The target is small ribosomal subunit protein bS16, from the Terrabacteria group.

Target sequence: MTVRIRLKRRGRKKTPYYDLVVADQRCARDGATISILGTYNPLTSPSEFNFDEEEVKAWLEKGAQPSDPVQRLLADRGMVPKQNKVPRQPGVTKKQKKEQENKD

Starting minibinder: SEEQEIFLKATEIFVDKADDMIEEFKKKNKKRTKKKIEKFINELRNYAIKLMEELRKNEKVSDEKFDKVEKLFNRDVAEEYYSWAFDELFYN

Predicted complex (target, then binder):
């Protein structure tokens, strides 16, 4: 079974409030939500990331694949290995990215 | 605090415009490849950079304070938005 742990928008348009969900990766539309594990609210400073740690651990042990932002949020809480990815600069061109990968 | 106020303002402006950009992109691109979506996400990143540059000029705080706000905005709002937006455009 291939499942993902990802953020799903819950708030109205223009309100970036998210549920932390586990969903079947193979669903083409909206991915069927299997369970809601918690919430992510970036509208506070610092942001609020709340979830059931035992349930998240159980899904990770079953092989659930966190999306990149979920991986980072969980790593900040010590639940998964930290991702060593530098945030991309907006407007990255081939020249700007050259120092991190192959030339054209 | 000043930092919180700037952060919330940046978030509101960014998400308001970014959500409109996504709607427009969906209308113009009924079939979406990963490559086309990644190109569009870079347009969102460009908008975020321009927004940060404009806010830095307009807000009456030190560059040091603004750097803290920008880091939080990029990490907690923009990067999460880009990842959600990719999934939204690719799977829907």

All structures and effects on binding here come from a structure prediction model, so they are plausible estimates rather than measurements.

## Trial 1: R45L

What happens when R45L puts a leucine in the binder's second helix?

Result: The variant performs about as well as the starting design in silico and is not kept. Binder Arg45 sits near the like charge of target Arg88, whereas Leu45 rests against target Gln89. Removing that possible repulsion brings no evident benefit.

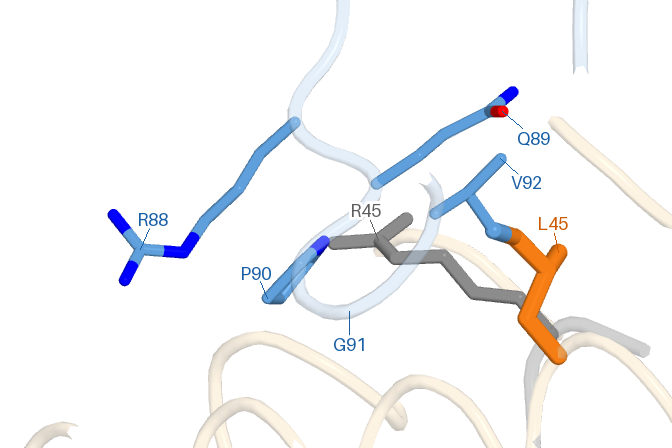
R45L beside target Arg88, Gln89 and Pro90, with the old side chain in gray, the new one in orange and target residues in blue. Dashes in these pictures mark polar contacts in a single prediction; the text goes by what most predictions agree on, which may be fewer bonds.

## Trial 2: D16N

Does it matter if D16N removes a negative charge from the binder's first helix?

Result: Predicted binding is essentially unchanged, and the starting design remains the current lead. Binder Asp16 forms a salt bridge with target Lys14, while neutral Asn16 simply lies against that lysine. Binder Asn92 also loses its hydrogen bond to the backbone of target Asp30. Neither interaction appears essential.

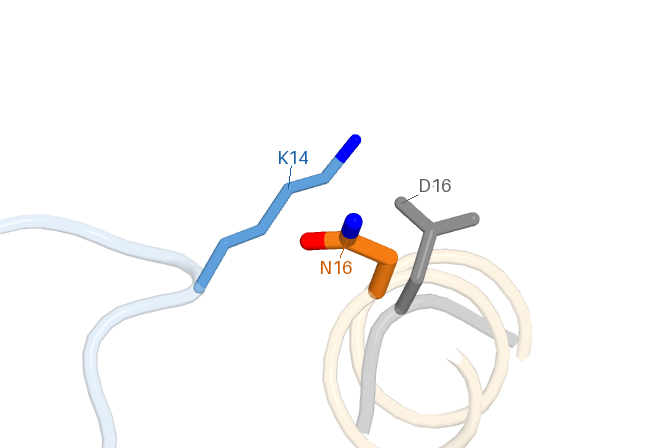
D16N next to target Lys14.

## Trial 3: V15A and W84E

How does the binder fare with V15A in its first helix and W84E in its third?

Result: The pair comes out about level with the current lead in silico and is set aside. Binder Val15 touches target Lys14 and Pro16, but Ala15 only grazes target Arg9. Binder Trp84 lies against target Arg9 and Tyr18, whereas Glu84 meets target Arg6 and Arg29. The binder also docks differently, so the tie says little about what either position needs in the original arrangement.

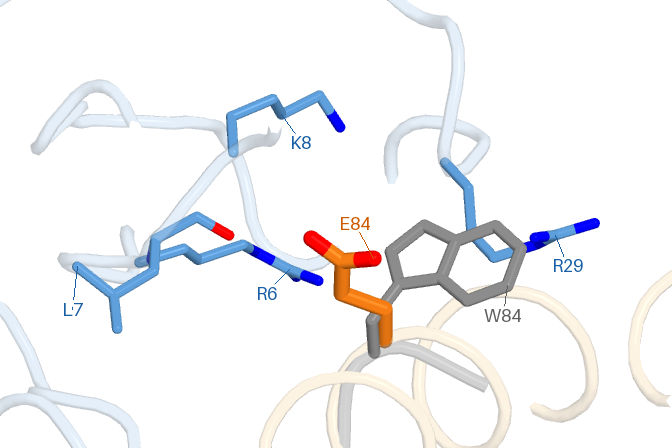
W84E near target Arg6, Leu7, Lys8 and Arg29, with the old binder overlaid on the new pose.

## Trial 4: E80V

What does E80V, a glutamate exchanged for valine in the third helix, do?

Result: This variant is expected to be a much stronger binder and becomes the current lead. Binder Glu80 contacts target Tyr40, while Val80 nestles against Leu7 and Tyr18 as well. This largely nonpolar target patch probably suits a compact hydrophobic side chain better than a carboxylate, which is costly to strip of water.

The binder also shifts. Its Asp76 gains a salt bridge with target Arg72 and its Val77 meets target Pro42, while its Asn92 loses the hydrogen bond to the backbone of target Asp30.

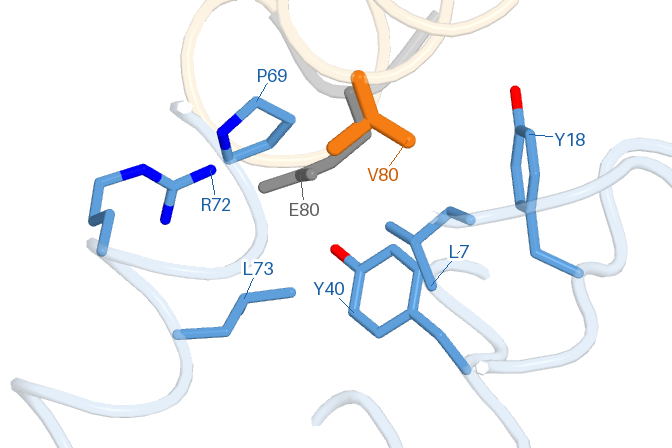
E80V among target Leu7, Tyr18, Tyr40, Pro69, Arg72 and Leu73.

## Trial 5: E12F and D16A

What follows when E12F and D16A replace two acidic residues in the first helix?

Result: Together they outperform the current lead in silico, and both are carried forward. Binder Glu12 has no lasting contact with the target, but Phe12 leans on target Leu43. Binder Ala16 gives up the salt bridge with target Lys14 while still touching it. Extra hydrophobic contact is a plausible explanation, though neither substitution is tested alone.

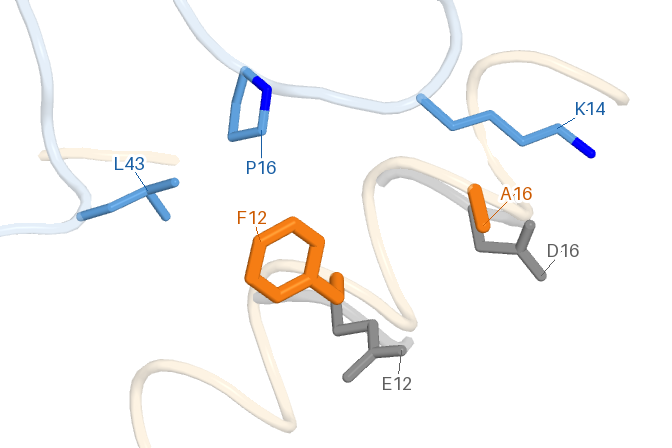
E12F and D16A with target Lys14, Pro16 and Leu43.

## Trial 6: Y81E

How does Y81E, an acid in place of a third-helix aromatic ring, affect the design?

Result: A weaker binder is expected, so Tyr81 stays. That tyrosine only brushes target Arg9 and Tyr18, whereas Glu81 forms a salt bridge with the first and a hydrogen bond with the second. These added contacts do not explain the decline. Possibly, partly burying a charge beside the hydrophobic patch costs more than the new bonds repay.

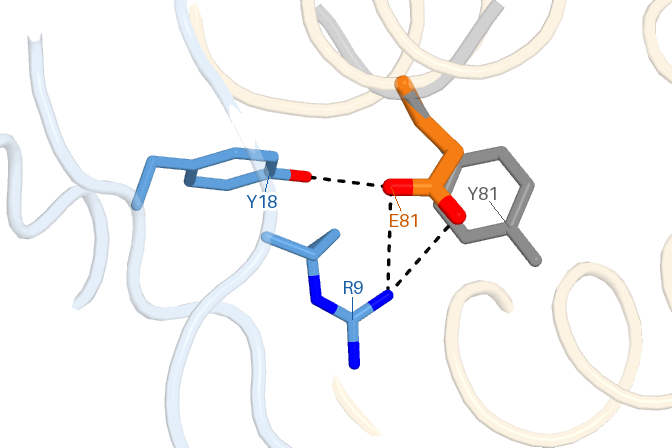
Y81E beside target Arg9 and Tyr18.

## Trial 7: R75G

What if R75G removes a side chain from the third helix?

Result: The variant underperforms in silico and is dropped. Binder Arg75 lies against target Arg72 despite their like charges, and Gly75 retains only the hydrogen bond from its backbone to that residue. Binder Asp76 loses its salt bridge with target Arg72, and binder Gln4 and Thr11 lose their contacts with target Leu43. New contacts from binder Asp76 to target Ser47 and binder Asn92 to target Asp30 apparently do not compensate. Glycine may also loosen the helix.

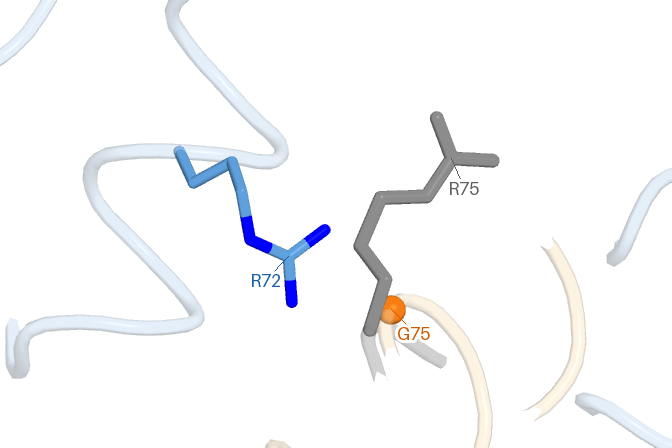
R75G opposite target Arg72.

## Trial 8: D19E

Does lengthening a first-helix acid by one carbon, through D19E, make a difference?

Result: It is expected to give a weaker binder, and Asp19 is retained. Both acids form a salt bridge with target Arg9 and touch target Lys14, but only aspartate hydrogen bonds to that lysine's backbone. The shorter side chain seems to have the reach needed to serve both partners at once.

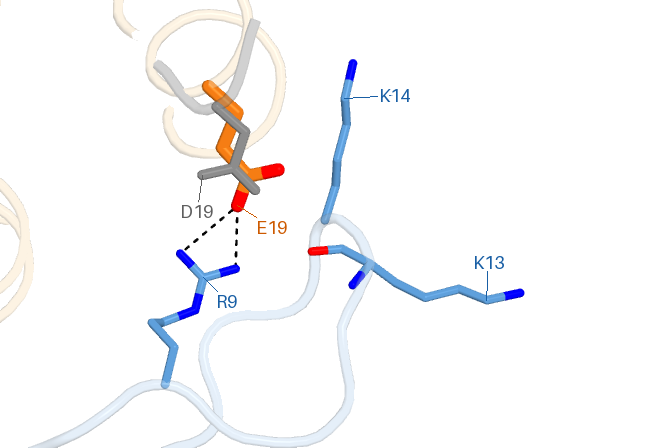
D19E with target Arg9, Lys13 and Lys14.

## Trial 9: E79D

What about shortening a third-helix acid with E79D?

Result: Little changes in silico, and the current lead stands. Binder Glu79 and Asp79 each make only glancing contact with target Pro69, which suggests that side-chain length matters little at this peripheral position.

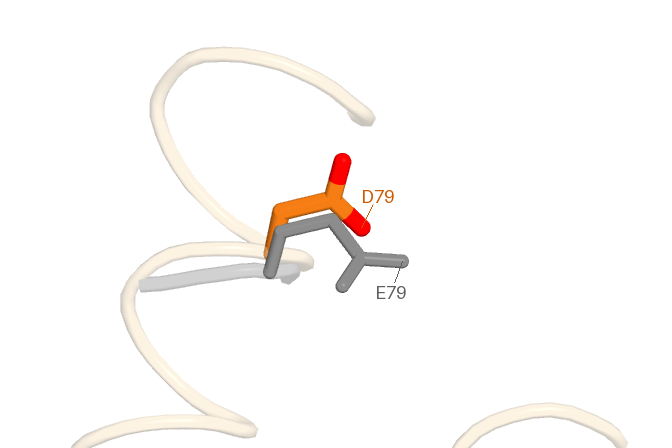
E79D, with no target residue near enough to be drawn.

## Trial 10: D19Y and N92F

How do two aromatic substitutions, D19Y in the first helix and N92F at the binder's C-terminus, play out?

Result: The pair underperforms by a wide margin in silico and is discarded. Binder Tyr19 hydrogen bonds to target Lys13 and touches it and Lys14, but lacks aspartate's bonds to target Arg9 and the Lys14 backbone. Binder Phe92 settles against target Arg29 and Asp30, where Asn92 hardly reaches Arg29. Losing the Asp19 interactions would fit the D19E outcome, although the share due to N92F is unknown.

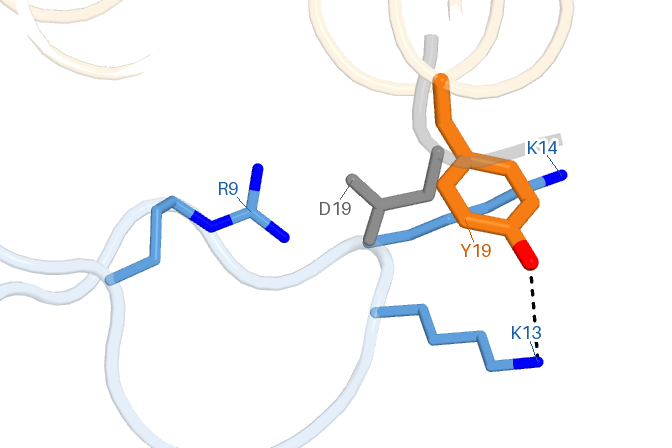
D19Y with target Arg9, Lys13 and Lys14.

## Trial 11: F7W

What comes of enlarging a ring in the first helix with F7W?

Result: The prediction is a weaker binder, so Phe7 remains. It skims target Pro42, and Trp7 is similarly loose against target Pro42, Thr44 and Ser47. Binder Glu23 gains a salt bridge with target Lys13, and binder Asp76 a hydrogen bond to target Ser47. However, binder Gln4 loses its bond to the backbone of target Leu43, and binder Val77 parts from target Pro42. The larger ring may disturb the fit around this target loop.

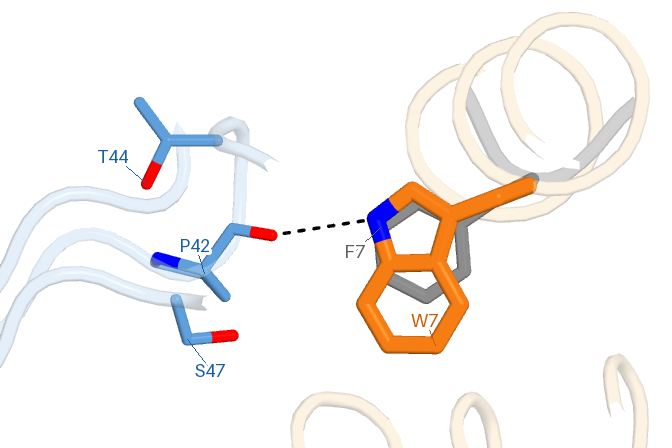
F7W near target Pro42, Thr44 and Ser47.

## Trial 12: L72R

How does the design respond when L72R adds a positive charge to the binder's third helix?

Result: It outperforms the current lead in silico and takes its place. Binder Leu72 makes no consistent target contact, but binder Arg72 hydrogen bonds to the backbone of target Pro42 and Thr44 and rests on target Ser45. Binder Phe7 also closes on target Pro42, and binder Asp76 bonds to target Ser47. A long, positively charged side chain plausibly suits this loop's backbone carbonyls better than leucine does.

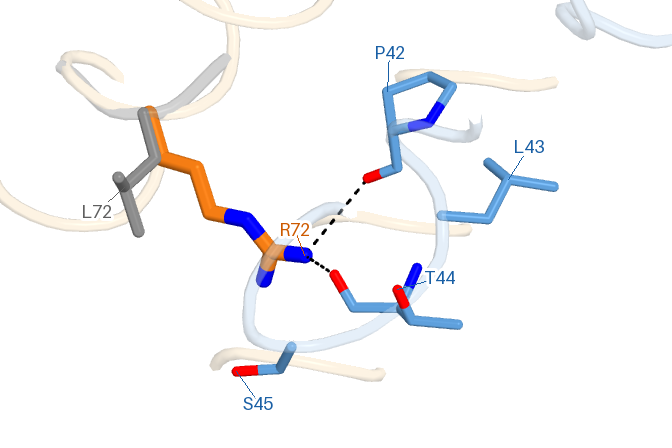
L72R alongside target Pro42, Leu43, Thr44 and Ser45.

## Trial 13: T11W and R75W

What is the effect of two tryptophans, T11W in the first helix and R75W in the third?

Result: This design is expected to be a far weaker binder, and neither substitution is kept. Binder Trp11 adds target Pro16 to the Leu43 contact that Thr11 makes. Binder Trp75 keeps the contacts with target Arg72, without the like charge, and extends to target Lys85, Val86 and Pro87.

Binder Phe7, Asp19 and Arg45 gain contacts too, but binder Phe12 leaves target Leu43, and binder Val15 and Ala16 leave target Lys14. The added bulk may unseat the middle of the first helix, though neither tryptophan can be singled out.

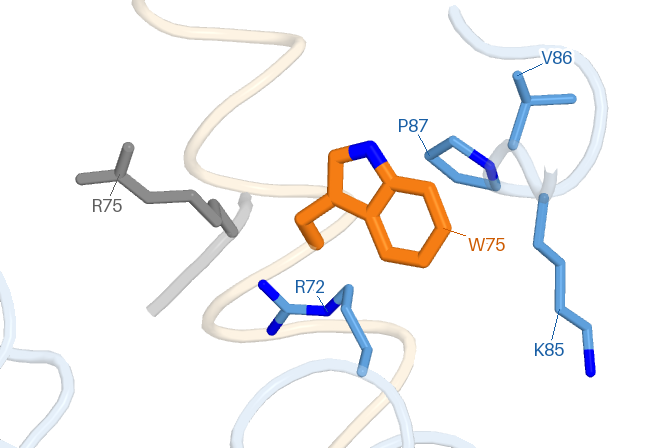
R75W with target Arg72, Lys85, Val86 and Pro87.

## Trial 14: S83N

Does S83N, a somewhat larger polar residue in the third helix, alter anything?

Result: Expected binding stays about the same, and Ser83 is kept. Serine and asparagine both sit against target Pro69, so the site appears to accommodate either.

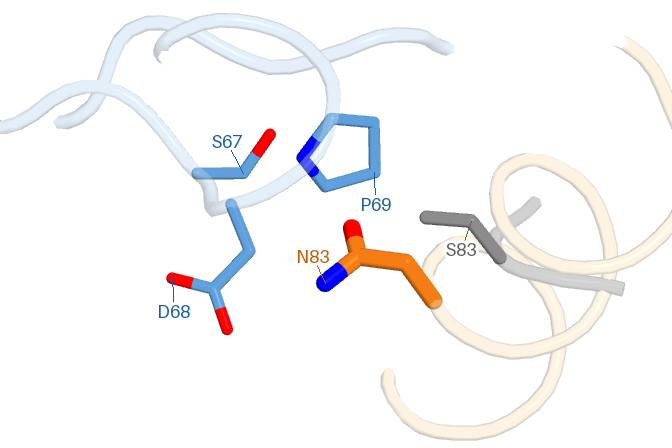
S83N beside target Ser67, Asp68 and Pro69.

## Trial 15: V80Y and N92Y

Where do two tyrosines, V80Y in the third helix and N92Y at the C-terminus, take the binder?

Result: It underperforms heavily in silico, leaving the current lead in place. Like Val80, binder Tyr80 touches target Leu7 and Tyr40, but it trades target Tyr18 for Pro69 and Leu73. Unlike the loosely placed Asn92, binder Tyr92 engages target Arg6, Ala28 and Arg29, with hydrogen bonds to both arginines. Meanwhile, binder Arg72 loses its bond to the backbone of target Pro42, and binder Asp76 its bond to target Ser47. Tyrosine may be too large for valine's niche, but N92Y could also contribute.

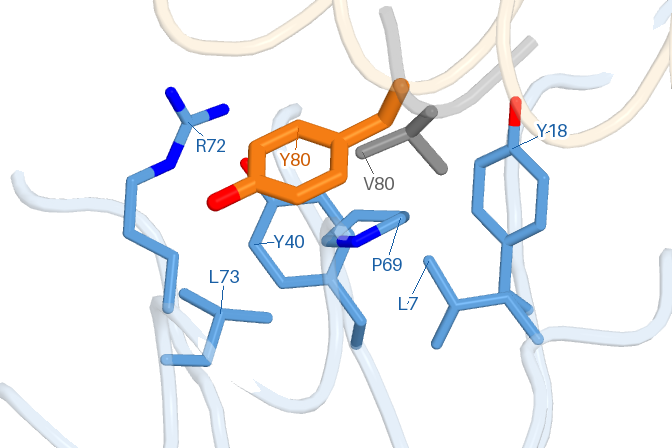
V80Y among target Leu7, Tyr18, Tyr40, Pro69, Arg72 and Leu73.

## Trial 16: R72K

What happens if R72K swaps one basic residue for another in the binder's third helix?

Result: The two versions are roughly tied in silico, and arginine stays. Binder Lys72 only brushes target Pro42, Thr44 and Ser47, without arginine's hydrogen bonds to the loop backbone, while binder Gln4 picks up target Ser45. Those bonds therefore seem dispensable, and the benefit of L72R may owe more to the charge or length that both residues share.

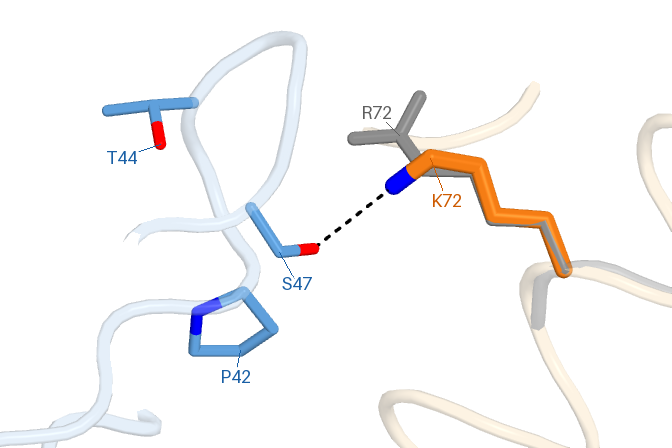
R72K near target Pro42, Thr44 and Ser47, with the old binder overlaid on the new pose.

## Trial 17: L8I and V15L

How do L8I and V15L, two conservative substitutions in the first helix, compare with the current lead?

Result: The variant is expected to bind about equally well and is not adopted. Binder Leu8 sits against target Leu43, which Ile8 scarcely reaches. Binder Leu15 keeps valine's contacts with target Lys14 and Pro16 and adds Thr15. Elsewhere, binder Phe7 meets target Leu43 and binder Asn92 bonds to target Arg29, while binder Ala16 leaves target Lys14. Small gains and losses may cancel.

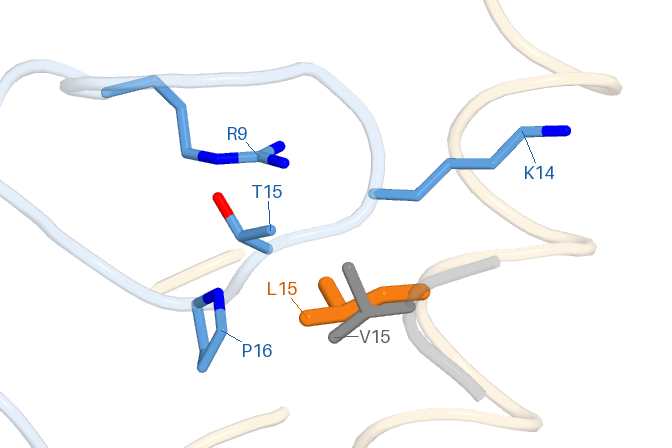
V15L with target Arg9, Lys14, Thr15 and Pro16.

## The final design

Which design comes out best? It carries E80V, E12F, D16A and L72R, and is expected to be a much stronger binder than the starting design, with a confidently predicted interface.

Final sequence: SEEQEIFLKATFIFVAKADDMIEEFKKKNKKRTKKKIEKFINELRNYAIKLMEELRKNEKVSDEKFDKVEKRFNRDVAEVYYSWAFDELFYN

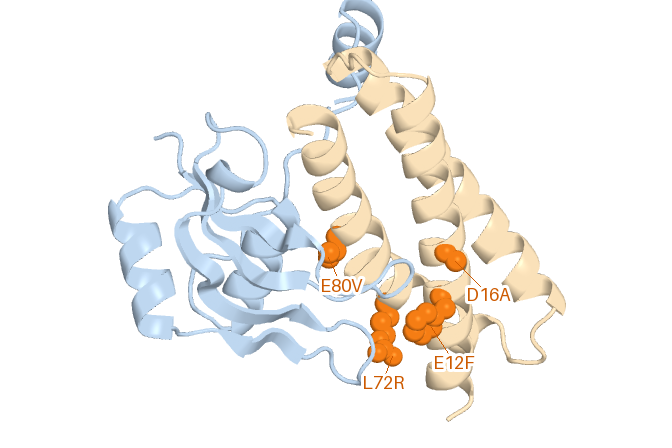
The whole final complex, with the target in pale blue, the binder in pale orange and side chains that differ from the start as orange spheres.

## What does this target want from a binder?

The predictions favor an interface carried by the binder's first and third helices. The clearest preference is for a compact hydrophobic residue, valine, at binder position 80, against target Leu7, Tyr18 and Tyr40. Binder position 19 favors aspartate, which links target Arg9 and the Lys14 backbone. At binder position 72, either arginine or lysine suits the target loop from Pro42 to Ser47.

Around these, the favored design places Leu8, Thr11 and Phe12 on target Leu43, Val15 and Ala16 on target Lys14, Arg75 and Asp76 on target Arg72, and Trp84 on target Arg9 and Tyr18. The single substitutions tried at binder positions 16, 45, 79 and 83 make little predicted difference.

The predictions disfavor glutamate at binder positions 19 and 81, glycine at 75 and tryptophan at 7. They strongly disfavor the aromatic pairs D19Y with N92F, T11W with R75W, and V80Y with N92Y. On this target, side chains that preserve the fit of both helices seem to count for more than extra bulk or another salt bridge.